Mutating a minibinder against a bacterial OmpA family protein

The target was a bacterial OmpA family protein, possibly a single domain of it: MKKVNTSAKNIFFVTGSAKLQPKSFKALNEVAAILKEDANLKLDIEGHTDNTGTDKINVPLSQNRAKSVFDYLVNKGGIDAGRLSSEGYGSSKPVADNKTAKGRGLNRRVEMKLKYY

The starting minibinder was: SEEESDENLTPEENREQRRRQYADNMAELTGMYLGRRIARALNPGTEEERESDRAFERTYFEALGEFEEYMRRQ

In silico complex, binder last:
């Protein structure tokens, strides 16, 4: 099974918005194709931020961005909603150093985690 | 990523990037709040939806207050 690894480097949002930029569609369409090929797959969609501001902002932001990916996969990708989950984690799960601009950019991401069931 | 190199950011450049990011985040949250207001103006919704909107509104104005305080101190 091909592992889905489409974190923030391929998913882009309009500045200040959860609206997906069109350059994200290739990666999302590839994920949809993988899910269509194997009906036993499910996908967890996780939104993440850097540590700028507070989680009063960051949790809803990350939830909304994860939901935008969810909605794309359902409405444009044709994936049954019951096979997808979306959740926002705000700044709670960093993957890089928040003290640097590069690390913050890596933390501002959407992760898509493939799983069976 | 959006930044290709950050090894050379000065402390001031780093603070400015954070300031801009905070403002962008707050603008996005404001858009979410206004979207809820528009949706409810068009459709009263269920009581659960209205309670969700009220809870979001409380969080939004708390976040806005914190943001405004942060910007005053910059």
């Amino acid at each position: 099974m091909k592992k889905v690894n489409t974190s923030a480097k391929n998913i882009f949002f309009v500045t200040g918005s959860a609206k997906l930029q069109p350059k994200s569609f290739k990666a999302l369409n590839e994920v949809a194709a993988i899910l269509k090929e194997d009906a036993n797959l499910k996908l967890d969609i996780e939104g993440h931020t850097d540590n700028t501001g507070t989680d009063k902002i960051n949790v809803p932001l990350s939830q909304n961005r994860a939901k935008s990916v969810f909605d794309y996969l359902v409405n444009k990708g044709g994936i049954d909603a019951g096979r997808l989950s979306s959740e926002g984690y705000g700044s709670s799960k960093p993957v890089a150093d928040n003290k640097t601009a590069k690390g913050r950019g890596l933390n501002r991401r959407v992760e898509m985690k493939l799983k069976y069931y | 990523s959006e930044e290709e190199s950050d090894e050379n950011l000065t402390p001031e450049e780093n603070r400015e990037q954070r300031r801009r990011q905070y403002a962008d985040n707050m603008a996005e949250l404001t858009g979410m709040y206004l979207g809820r207001r528009i949706a409810r103006a068009l459709n009263p919704g269920t009581e659960e939806e209205r309670e969700s909107d009220r809870a979001f509104e409380r969080t939004y104005f708390e976040a806005l207050g914190e943001f405004e305080e942060y910007m005053r101190r910059q």

All structures and effects on binding described here were computed, and none has been checked by experiment.

The first trial was E57A, in the binder's second helix, where the glutamate had no lasting contact with the target. The mutation was predicted to leave the binder about as potent as before. Alanine made no contact either, so the starting design remained the parent, meaning the best design so far, on which each new trial was built.

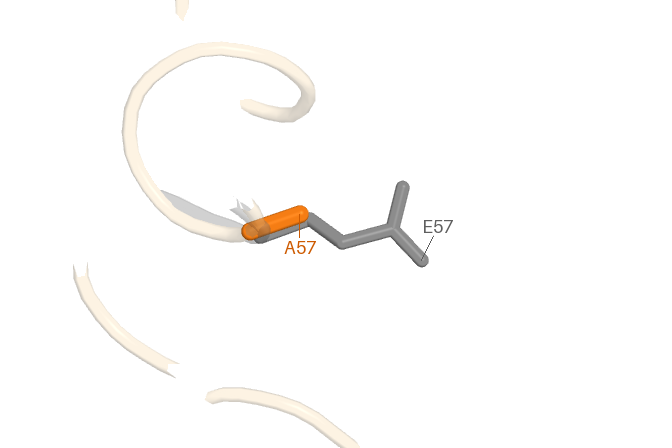
E57A, with no target residue near enough to draw; close-ups show the old side chain in gray, the new one in orange and target residues in blue. These views use one predicted model apiece and draw its polar contacts as dashes; a bond that most other predictions lack is treated as absent in the text.

Trial 2 was E3S, in the binder's N-terminal loop, where E3 had no steady partner. The prediction was a probable wash, and the mutation was dropped. Serine also stayed free of the target. Binder R18 lost its hydrogen bond to target T52, at no evident cost.

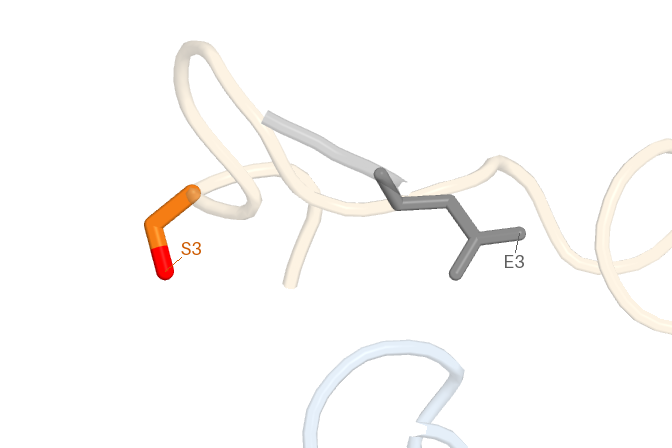
E3S, with the old binder laid onto the new pose and no target residue close enough to draw.

Trial 3 combined E3N/R18K/E28L. In the first helix, R18 had hydrogen bonded to target N51, T52 and the backbone of N98, while lying against R104 despite their like charges. Further along, E28 had rested on target G16, S17 and L61, hydrogen bonded to the backbone of S17 and A18, and formed a salt bridge with R65. Carrying these mutations, the binder was expected to attach less firmly, so the parent stayed. N3 touched nothing steadily. K18 remained against R104 without the hydrogen bonds, L28 kept only the packing, and binder Q21 lost a hydrogen bond to target R108. Losing those polar contacts probably hurt, though the blame could not be assigned to one mutation.

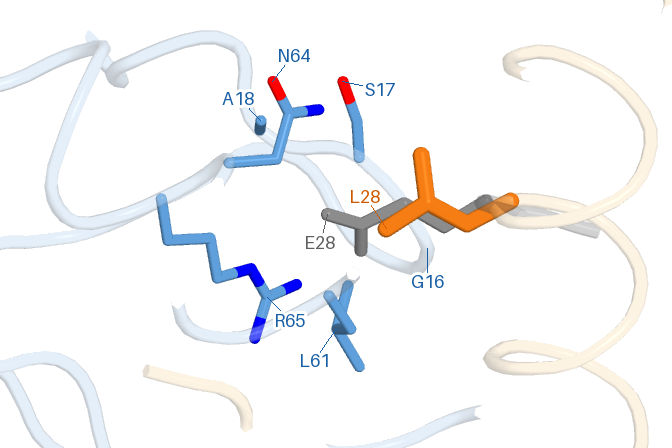
E28L beside target G16, S17, A18, L61 and R65.

Trial 4 changed that same hydrogen-bonding arginine alone, with R18L. The predicted affinity trailed the parent's, and the mutation was discarded. Leucine still lay against target R104 but could not bond to N51, T52 or N98. Removing the like charge apparently did not make up for that loss in this background.

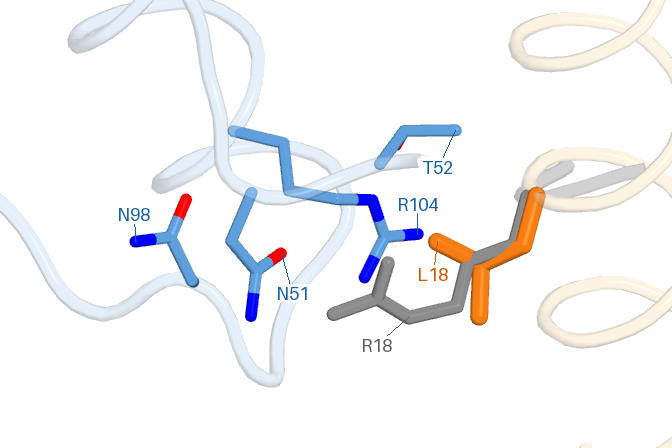
R18L with target N51, T52, N98 and R104.

Trial 5 was D6E, at a binder loop position that only grazed target A101 and K102. Here modeled binding held steady, and D6 was retained. The longer glutamate found no lasting partner, which suggested that the original contact had mattered little.

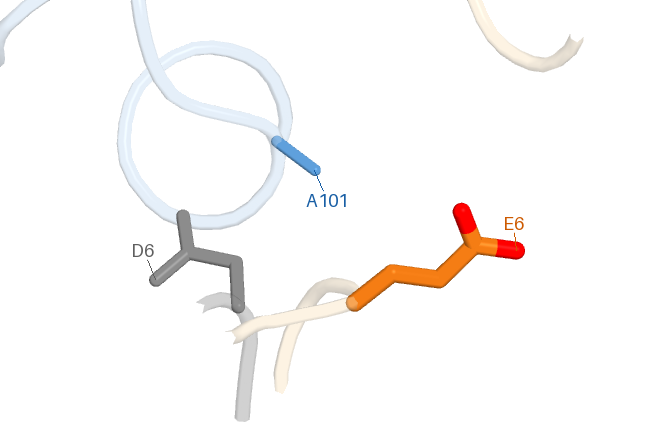
D6E near target A101, with the old binder laid onto the new pose.

Trial 6, Q17Y, replaced a glutamine in the binder's first helix that hydrogen bonded to target R104. It rendered the binder less potent in the prediction and was not kept. Tyrosine only brushed A101 and R104. Binder R18 also lost its bond to the N98 backbone, and binder Q21 came away from target R108. The bulky ring probably disturbed a polar cluster that the slimmer amide had fitted.

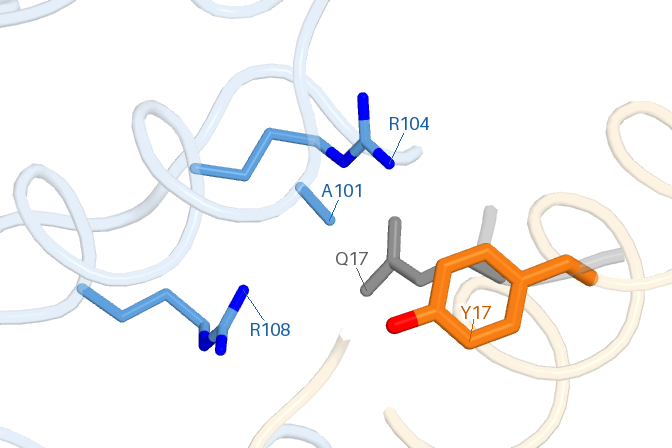
Q17Y with target A101, R104 and R108.

Trial 7 was T59N, in the binder's second helix, where threonine had leaned on target K56. The computed result was a probable improvement, and this became the parent. Asparagine kept the packing and added a hydrogen bond to the K56 backbone, which its amide could presumably reach better than threonine's short hydroxyl. The bond from binder R18 to target T52 disappeared again, suggesting that this particular one was dispensable.

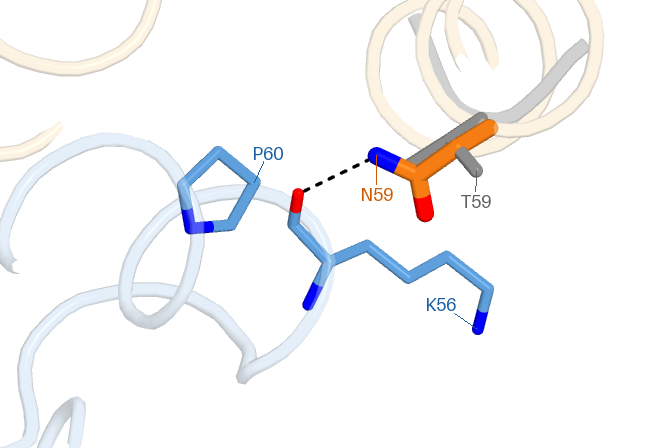
T59N beside target K56 and P60.

Trial 8 was L9Y, at a binder loop residue resting on target A101. With tyrosine, the binder was expected to attach about as firmly, so leucine stayed. The ring sat on A101 too. Binder N14 gained a hydrogen bond to the A101 backbone and R18 recovered its bond to T52, but these additions brought no clear predicted benefit.

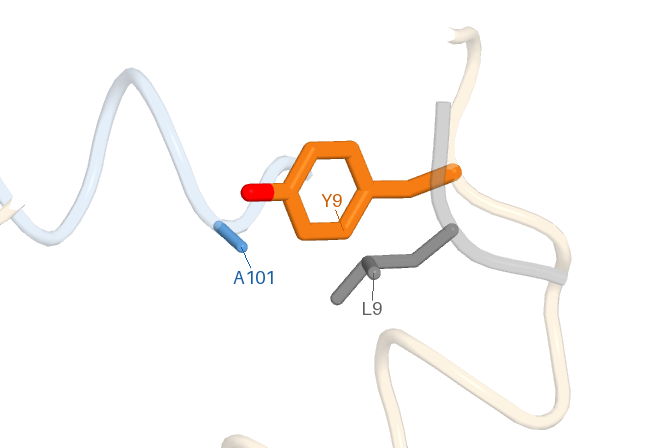
L9Y next to target A101.

Trial 9, N59V, replaced the asparagine that packed against target K56 and bonded to its backbone. The affinity computed for valine fell below the parent's, and N59 was retained. Valine preserved the packing but had no polar group to offer, while binder E62 traded its packing on K56 for a salt bridge. Since threonine and valine both missed the backbone hydrogen bond, that bond was the likeliest source of asparagine's advantage.

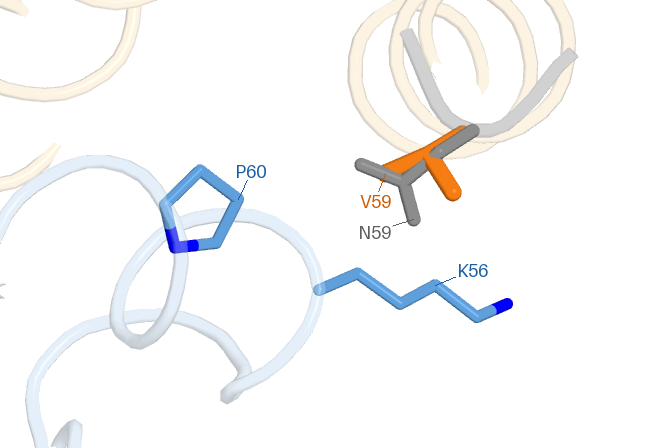
N59V beside target K56 and P60.

Trial 10 was A27G, at a position in the binder's first helix with no steady target contact. Here the mutation raised predicted binding, and it was carried forward. Glycine made no contact either, so the contacts did not explain the gain. Glycine usually destabilizes helices, and I would not draw a general rule from this.

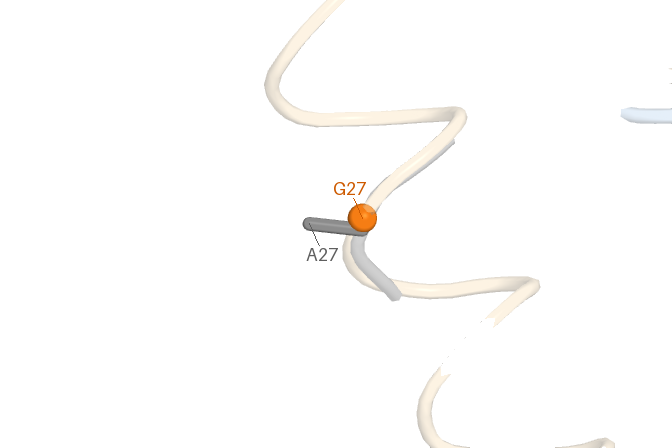
A27G, with no target residue near enough to draw.

Trial 11 brought N14D/R18I/Q21R into the first helix. In the parent, N14 hydrogen bonded to target R104 and the K99 backbone, R18 bonded to N51 and the N98 backbone while lying against R104, and Q21 rested on T52 and R108. The set rendered the binder more potent in the model and became the new parent. D14 formed a salt bridge with R104 in place of the old hydrogen bonds, I18 kept only the packing on R104, and R21 lay on T52 and R108 despite sharing the latter's charge. Binder A63 left target I57.

Giving R104 an acidic partner while removing its positive neighbor may have helped. However, the similar R18L had lowered predicted binding on its own, so isoleucine either fitted better than leucine or was compensated by the accompanying mutations. None of the three could be credited individually.

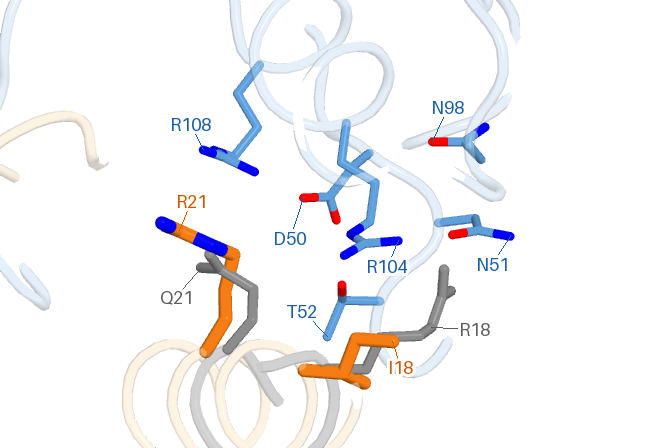
R18I and Q21R among target D50, N51, T52, N98, R104 and R108.

Trial 12 was R21E/E28D/E66M. R21 had been lying on target T52 and R108, and E28 still held the S17 and A18 backbone and R65. In the second helix, E66 hydrogen bonded to target T54 and both packed and formed a salt bridge with K56. The prediction pointed to a large impairment, and the set was rejected. E21 gained salt bridges to R104 and R108 but sat near the negative D50. D28 merely touched G16 and L61, and M66 lay on T54 and K56 without polar bonds.

Elsewhere, binder D24, N25 and E62 gained polar contacts with target T15, G16 and K56 respectively, while binder L9 and L29 came off A101 and L61. Aspartate was probably too short to do glutamate's job at position 28, but the changes at 21 and 66 could also have contributed.

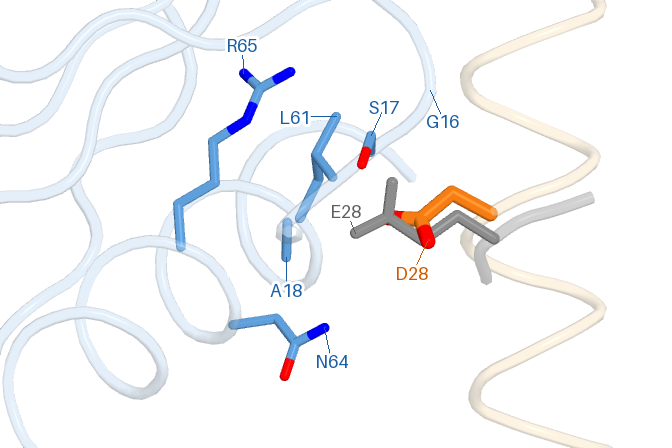
E28D with target G16, S17, A18, L61 and R65.

Trial 13 was M32R, at a methionine in the binder's first helix that lay across target P60 and N64. Carrying arginine, the binder was expected to attach far less firmly, so methionine stayed. R32 touched N64 but not P60. Binder L29 lost target L61 and binder E7 lost a salt bridge to K102, although A63 regained I57. A charged side chain was probably a poor cover for the nonpolar patch around P60 and L61.

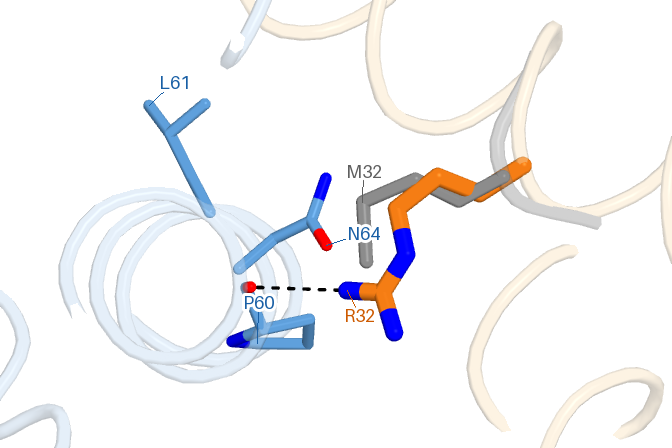
M32R with target P60, L61 and N64.

Trial 14, E7K, reversed the charge of the binder loop residue that rested on target K102 and formed that salt bridge. The predicted affinity roughly equaled the parent's, and the mutation was not adopted. Lysine had no steady contact, so the bridge seemed to be worth little, as is common for exposed ion pairs on flexible loops.

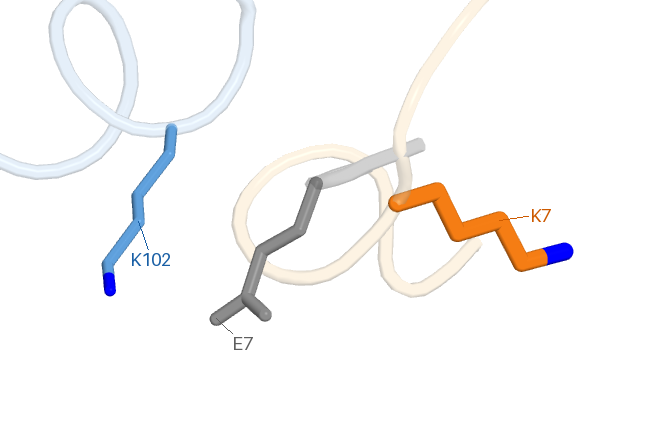
E7K near target K102.

Trial 15 was E2I, at a binder loop glutamate that formed a salt bridge with target K23. Here computed binding stayed about level, and the parent was unchanged. Isoleucine found no partner, binder E7 lost its bridge to K102, and binder A63 touched target I57. Again the loop's ion pairs appeared expendable.

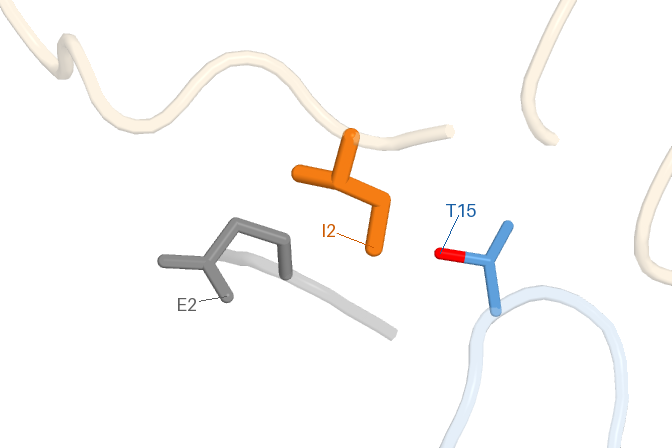
E2I near target T15, with the old binder laid onto the new pose.

Trial 16 was E3T, where the binder's glutamate now just brushed target F12. It left predicted potency essentially unchanged and was not kept. Threonine brushed F12 as well, consistent with this position contributing little.

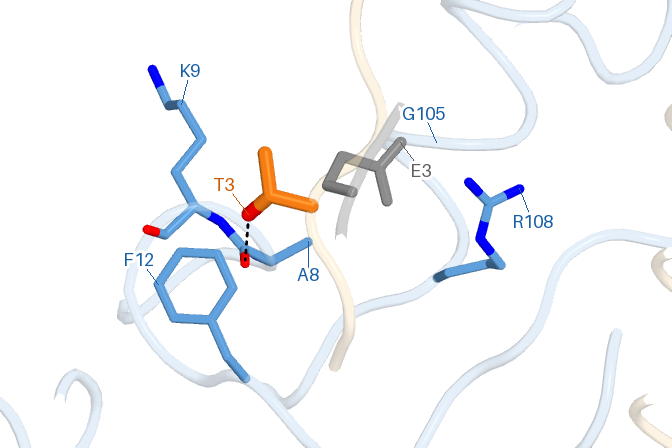
E3T with target A8, K9, F12, G105 and R108.

The best design overall was therefore the one from trial 11, carrying N14D/R18I/Q21R/A27G/T59N. It was predicted to bind far better than the start, and its interface was modeled with confidence.

Its sequence was: SEEESDENLTPEEDREQIRRRYADNMGELTGMYLGRRIARALNPGTEEERESDRAFERNYFEALGEFEEYMRRQ

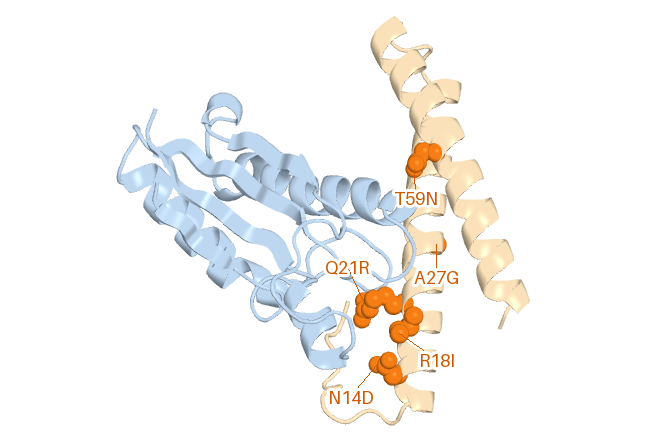
The final complex, with the target in pale blue, the binder in pale orange and side chains that differ from the start as orange spheres.

For this target, the predictions favored nonpolar cover over I57, P60 and L61, with polar partners on either side. Binder Y22, M26, L29 and M32 supplied the cover, though only M32 was tested. Around target R104 and R108, they favored a modest hydrogen-bonding side chain at binder position 17, along with D14, I18 and R21 as a set. At target K56, they favored an amide at position 59 that could reach the backbone. Glutamates at 28, facing the S17 and A18 backbone and R65, and at 66, facing T54 and K56, looked worth keeping, though neither was changed alone. G27 was favored for no clear reason.

The predictions argued against arginine at 32, a bulky ring at 17, valine at 59, and giving up the hydrogen bonds of R18 without compensation. They offered little reward for tuning the N-terminal loop or position 57.